Researcher: The target is a polyketide cyclase from Actinomycetota.

Target sequence: MLTRPTAAERAAALPGDGLVAPADVVMDRAFSLPAPPDAVWPWLVQLGKRRAGWYLPGFLERVVPPSRRGLRHLDDRLGHLAVGDVIPDWGGRDATFTVASLEPSQHLLHTSTRGHTRLTWCLRLRPEDGGGTRLHLRLRMAPVRHPLLAARFGGLVDQLTVMGLAAGLRERVRSVSEAPPAGG

Starting binder sequence: MTEDEKITFLGSFAYFQSDSKEEFREIVQYALSKKEGGFKDIELTDEQIEDLYELFKKLRDAIF

Modeller: All structures and binding outcomes here are computational estimates, and none has been measured.

Researcher: What does E36→Q do, in the loop after the binder's second helix?

Modeller: Predicted binding is essentially unchanged. E36 only grazes the target's R62 and V63, while Q36 rests against R62. Trading the negative charge for that closer contact brings no clear benefit, so the starting sequence remains the working design.

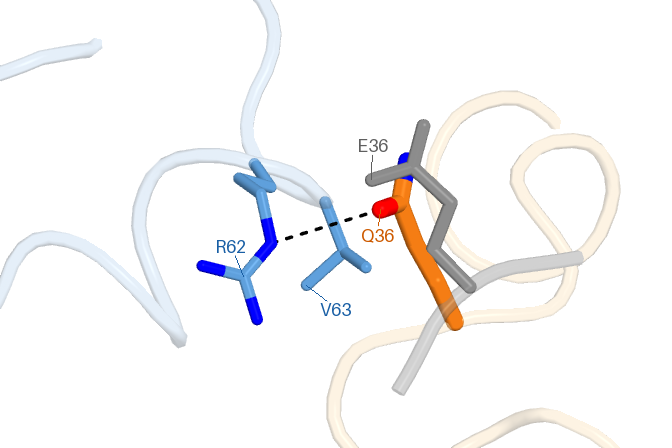
E36→Q beside target R62 and V63, with the old side chain gray, the new one orange and the target's residues blue. The close-ups each come from a single predicted structure, whose polar contacts are dashed; the discussion ignores those that don't recur across predictions.

Researcher: And Q17→E, in the first helix?

Modeller: The predicted effect is positive. Q17 lies against target W90. E17 hydrogen-bonds to W90 and engages target R68 through packing, a salt bridge and a backbone hydrogen bond. Hydrogen bonds involving backbone atoms also appear from binder F16 to target K49 and from binder R60 to target G91. Glutamate probably helps by offering the arginine an opposite charge with little change in size. E17 joins the working design.

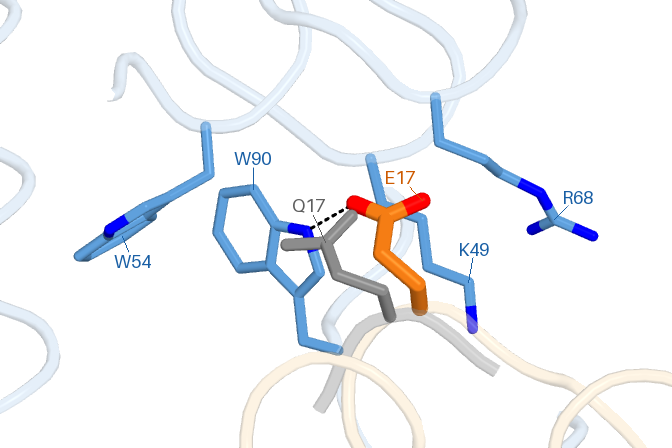
Q17→E with target K49, W54, R68 and W90.

Researcher: What about T8→N together with E17→Q, both in the first helix?

Modeller: Predicted binding is weaker. T8 sits against target L156 and L160, whereas the more polar N8 finds no lasting contact. Q17 gives up the salt bridge to target R68, and binder F16 loses its bond to target K49 while gaining contact with W54. Undoing Q17→E could explain the decline alone, so the cost of N8 is uncertain. T8 and E17 stay.

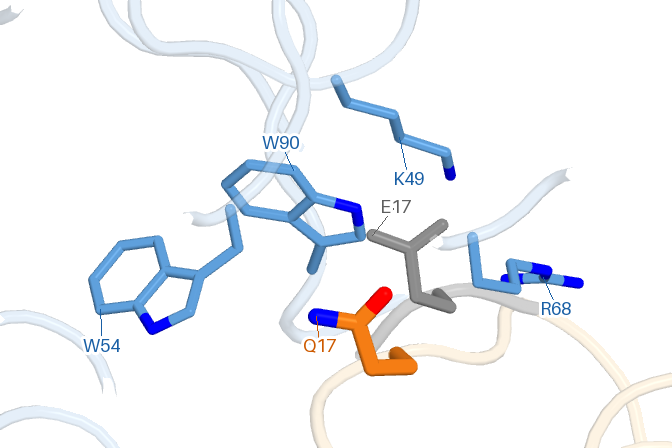
E17→Q among target K49, W54, R68 and W90.

Researcher: How does the variant with D19→Y in the first loop and K34→V in the second helix fare?

Modeller: It is expected to reduce affinity sharply. In the working design, D19 forms salt bridges with target K49 and R50, and K34 leans on target V63. The variant cannot be placed reliably on the target, so its contacts are unknown. Lost charge pairing is a plausible cause, but either mutation could be responsible, and neither is kept.

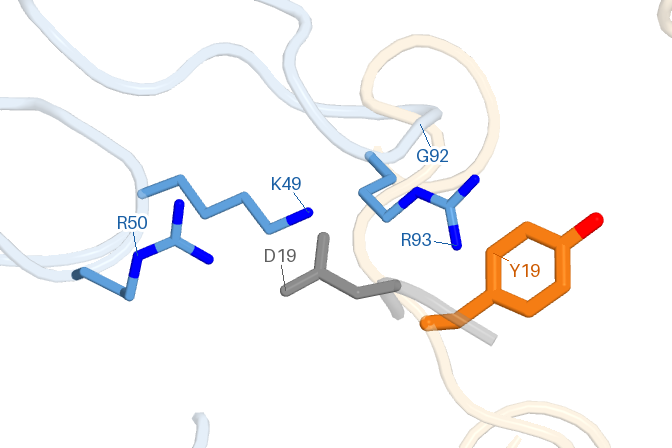
D19→Y, with the variant laid onto the earlier design's pose, near target K49, R50, G92 and R93.

Researcher: What happens with S18→W, in that first loop?

Modeller: The predicted effect is negative. S18 makes a backbone hydrogen bond to target K49, while W18 lies against target R68. The backbone hydrogen bonds from binder F16 to K49 and binder E17 to R68 also disappear, suggesting that the large ring disturbs its neighbours. The working design keeps S18.

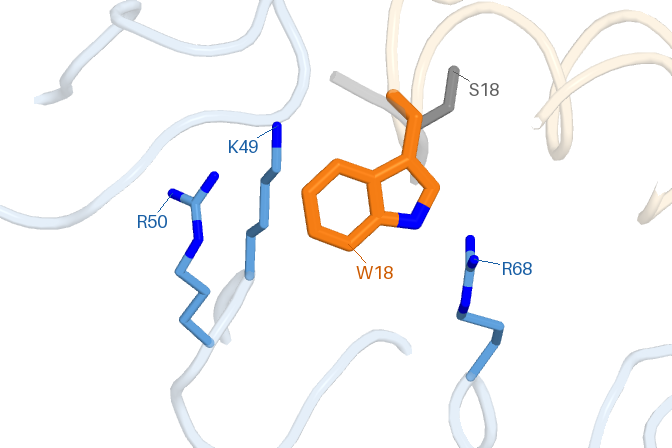
S18→W beside target K49, R50 and R68.

Researcher: And F13→L, in the first helix?

Modeller: Modelled binding stays about level. F13 reaches target L56 and V64, while L13 reaches only L56, and binder S12 loses contact with target V157. A smaller hydrophobic side chain seems tolerable here, but it offers no advantage, so F13 remains.

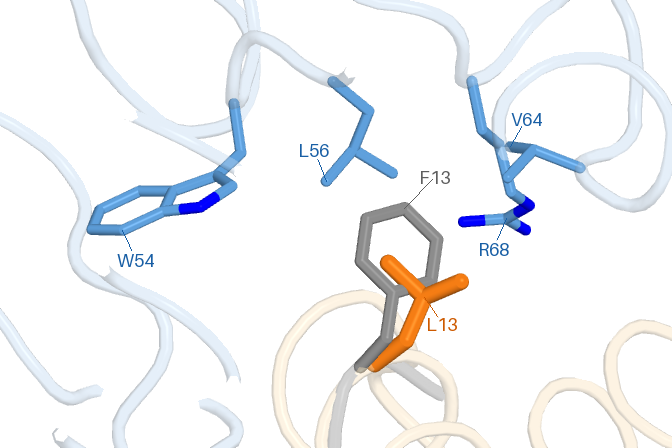
F13→L with target W54, L56, V64 and R68.

Researcher: What does G38→P do, in the loop after the second helix?

Modeller: Predicted binding is stronger. G38 has no persistent partner, but the proline ring settles against target F59 and L60, and binder F9 gains contact with target T161. Proline may both cover this hydrophobic patch and stiffen a loop that glycine leaves flexible. P38 is carried forward.

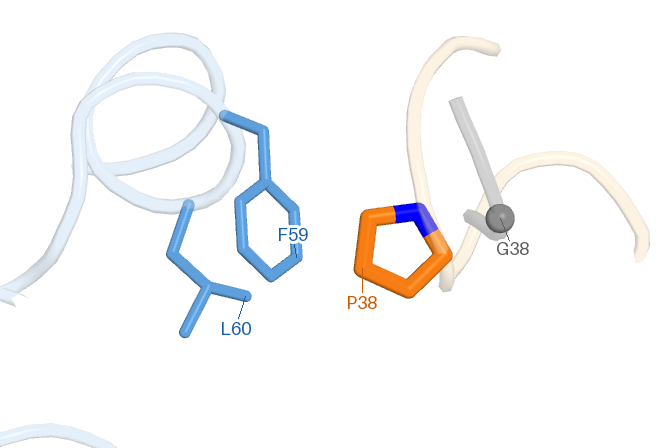
G38→P next to target F59 and L60.

Researcher: How about F9→L with S12→A, in the first helix?

Modeller: Together they are expected to reduce affinity. L9 keeps the contacts of F9 with target L60, L160 and T161 but misses L56, and binder F39 loses target L60. A12 touches target V157 as serine does. The shorter reach of leucine is a likely explanation, though a contribution from A12 cannot be excluded. Both mutations are dropped.

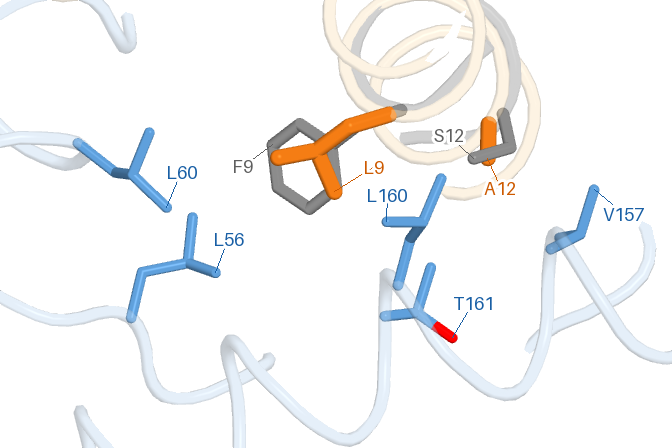
F9→L and S12→A with target L56, L60, V157, L160 and T161.

Researcher: Back in the loop, what about P38→F?

Modeller: Binding is predicted to be weaker. F38 meets the same target residues as proline, F59 and L60, but other contacts go, including binder E5 with target L160 and binder F39 with target L60. Hydrophobicity alone appears insufficient, and proline's compact shape or constrained backbone may be what matters. P38 stays.

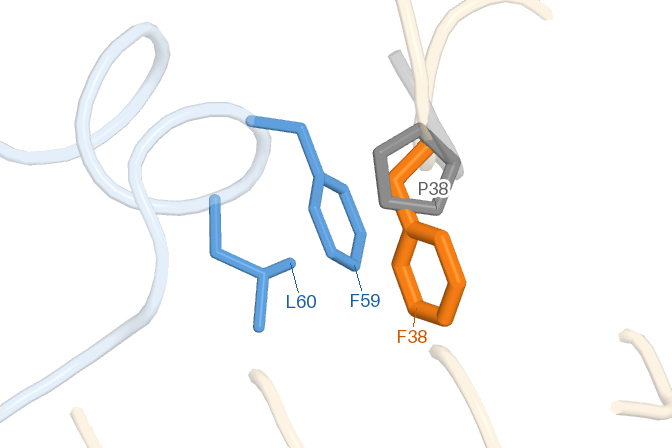
P38→F next to target F59 and L60.

Researcher: And S18→L, in the first loop?

Modeller: This has a negative predicted effect. L18 lacks serine's backbone hydrogen bond to target K49 and only brushes R68. Binder F16 also loses its bond to K49, and binder F9 loses target L56 and T161, although binder E36 gains a salt bridge to target R62. As with tryptophan, bulk here seems to unsettle the interface, so S18 is retained.

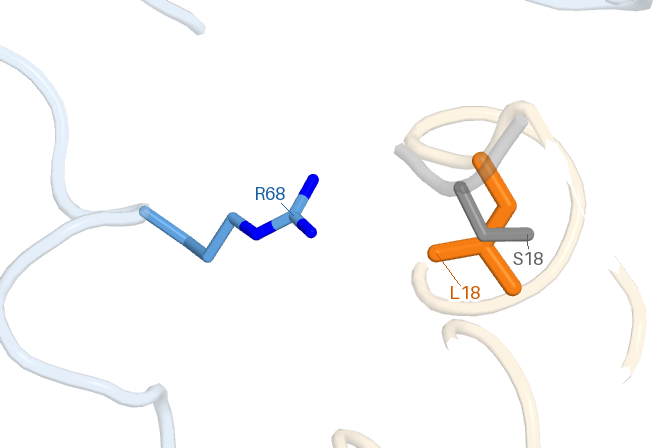
S18→L beside target R68.

Researcher: What comes of D4→F in the first helix plus A62→L in the third?

Modeller: The pair is expected to enhance affinity. D4 makes no regular contact, while F4 rests on target L156. A62 has a backbone hydrogen bond to target H146, whereas L62 nestles against H146 and L149. Binder T8 also gains target F153. Wider hydrophobic coverage probably helps, though the credit cannot be divided between the mutations. Both enter the working design.

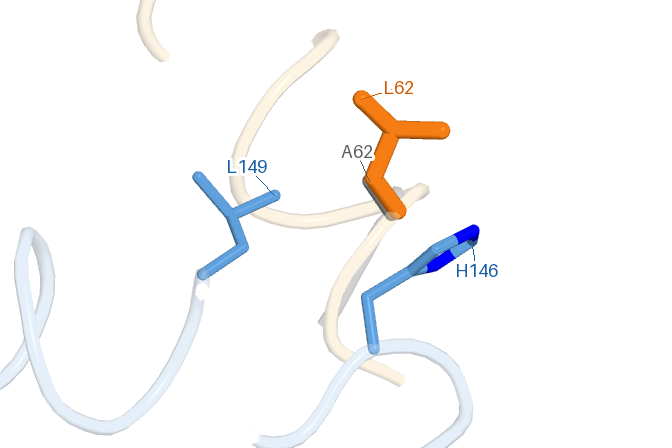
A62→L with target H146 and L149.

Researcher: What about E5→Q, in the first helix?

Modeller: The predicted effect is neutral. E5 lies along target L160, and Q5 only skims it. Neither the charge nor that close contact appears decisive, and E5 is kept.

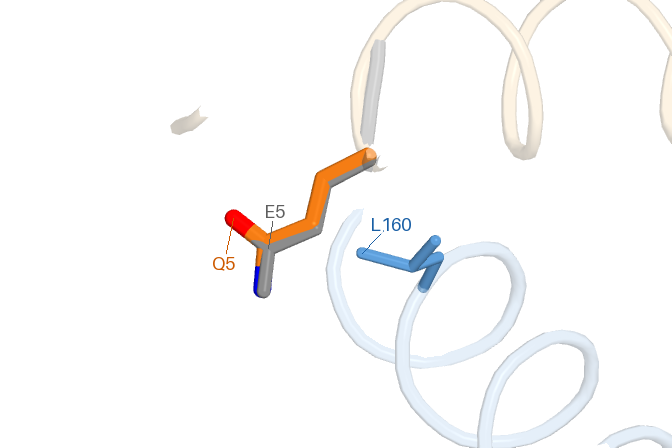
E5→Q beside target L160.

Researcher: And the loop mutation E36→L, combined with L62→E in the third helix?

Modeller: Expected affinity hardly moves. L36 rests against target R62, which E36 only grazes. E62 trades leucine's packing against target H146 and L149 for glancing contact with them and R145, and binder T8 loses target F153. A gain may offset a loss, or both changes may matter little. The working design keeps E36 and L62.

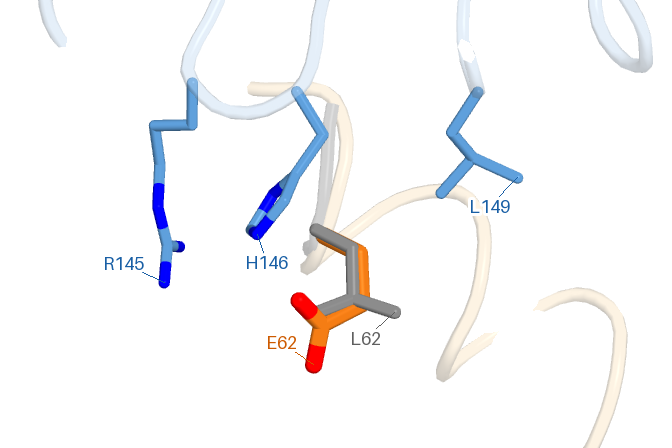
L62→E with target R145, H146 and L149.

Researcher: How do Y30→L and A31→G fare, in the second helix?

Modeller: Predicted binding is much weaker. Y30 spans target V63, V64, P65 and P66, while L30 reaches only P65. G31 keeps little of alanine's contact with V63. Binder F16, I27 and K34 also lose target V157, R68 and V63, respectively. Removing the broad ring probably loosens the fit, and glycine can destabilize a helix, but their separate costs are unknown. Neither is adopted.

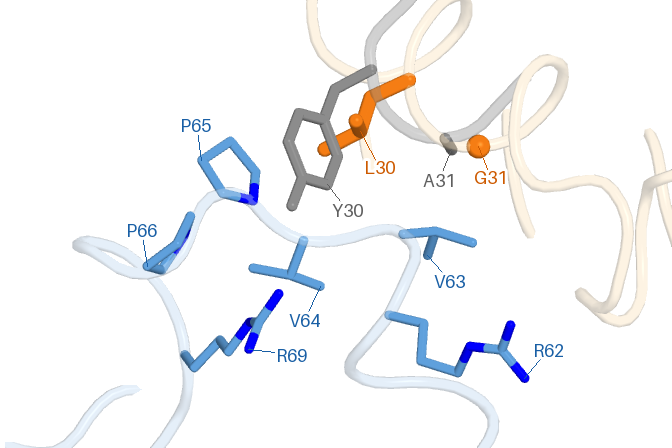
Y30→L and A31→G with target R62, V63, V64, P65, P66 and R69.

Researcher: What does R60→Q do, in the third helix?

Modeller: It leaves predicted binding about the same. R60 hydrogen-bonds to the backbone of target G91, which the shorter Q60 scarcely reaches. That bond seems to add little overall. The working design is unchanged.

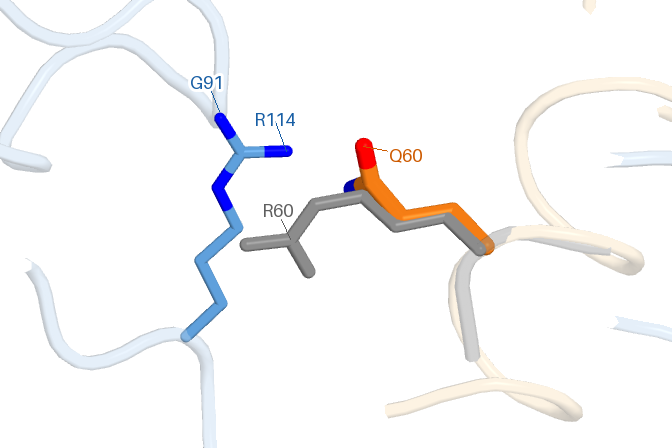
R60→Q near target G91 and R114.

Researcher: And S18→G in the first loop, with R60→F in the third helix?

Modeller: Their predicted effect is positive. F60 exchanges arginine's bond to target G91 for packing against target F153 and V157, a hydrophobic surface that should suit an aromatic ring. G18 loses serine's backbone bond and only brushes target K49 and R68. Binder E17 gains packing against R68, while binder T8 loses F153. Glycine may leave its neighbours more room, but neither mutation is seen alone. Both are carried forward.

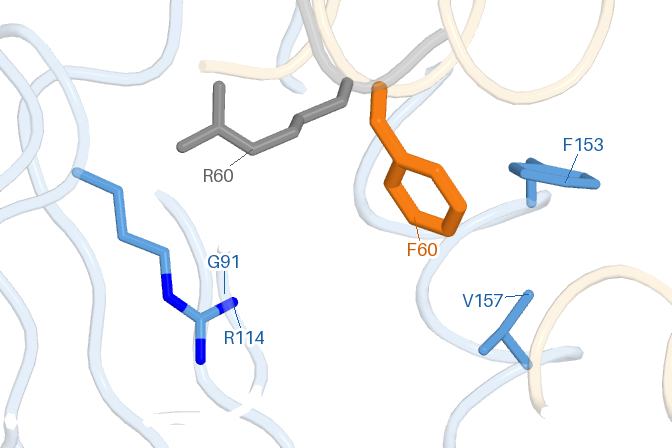
R60→F with target G91, R114, F153 and V157.

Researcher: What happens with Y30→F, in the second helix?

Modeller: No real change in affinity is expected. F30 covers target V63, V64, P65 and P66 just as tyrosine does, which suggests that the ring does the work and the hydroxyl is dispensable. Y30 stays.

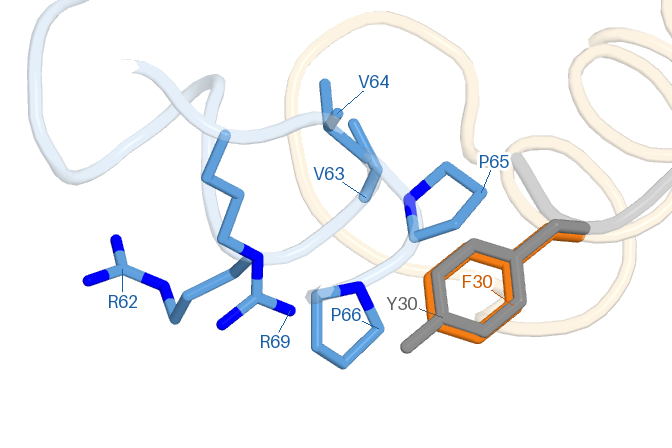
Y30→F with target R62, V63, V64, P65, P66 and R69.

Researcher: How about E23→D in the second helix, with F64→M at the binder's C-terminus?

Modeller: Computed binding is much the same. D23 preserves the salt bridge to target R68. F64 lies against target R114, T117 and M141, while M64 keeps the R114 contact and makes a backbone hydrogen bond to T117. Binder G18 gains a backbone bond to target K49. The pair seems tolerated, perhaps because each residue keeps its general character, but neither is taken up.

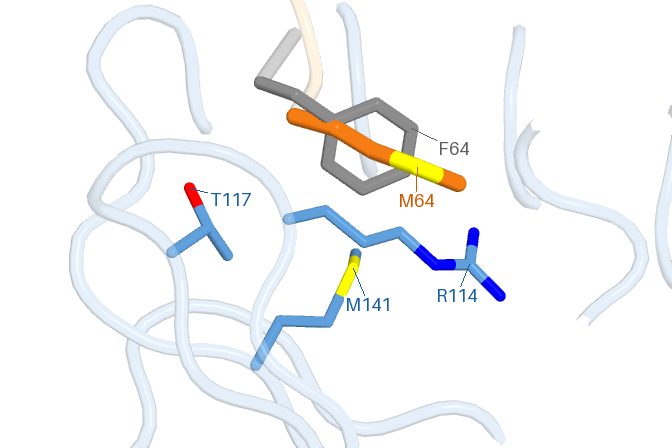
F64→M with target R114, T117 and M141.

Researcher: Which design comes out best overall?

Modeller: It is the working design carrying D4→F, Q17→E, S18→G, G38→P, R60→F and A62→L. Its predicted binding is far stronger than that of the start, and its interface is modelled with confidence.

Final binder sequence: MTEFEKITFLGSFAYFEGDSKEEFREIVQYALSKKEGPFKDIELTDEQIEDLYELFKKLFDLIF

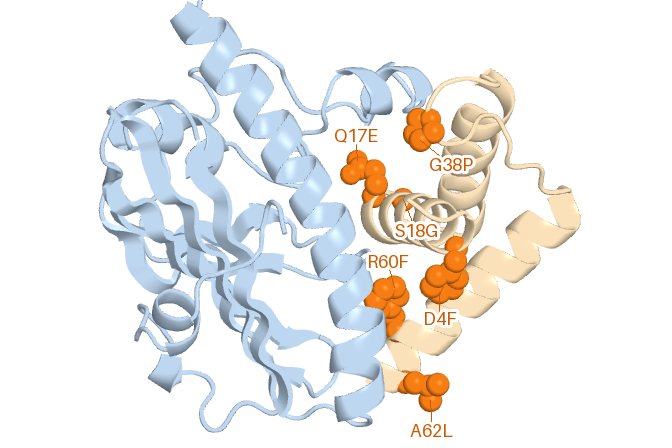
The whole final complex, with the target pale blue, the binder pale orange and the side chains that differ from the start as orange spheres.

Researcher: What does this target want from a binder?

Modeller: The predictions favor broad hydrophobic coverage alongside well-placed acids. For the target's stretch from L56 to P66, they favor proline at binder position 38 and an aromatic ring, tyrosine or phenylalanine, at 30, supported by F9, A31 and phenylalanine or leucine at 13. The target's surface from L149 to L160 appears to suit binder F4, F60 and L62, although each arrives in a paired change, and the case for L62 is particularly uncertain.

The target's basic residues call for negative charge: binder E17 and an acid at 23 face R68, and binder D19 faces K49 and R50. Of these, E17 has the clearest support. Binder position 18, in the midst of them, is best kept small, as serine or glycine.

The predictions argue against bulky residues at binder position 18 and against replacing P38 with phenylalanine. They also disfavor F9→L with S12→A, and T8→N with E17→Q. The changes most worth avoiding are D19→Y with K34→V, and Y30→L with A31→G, which bring the largest predicted losses in binding.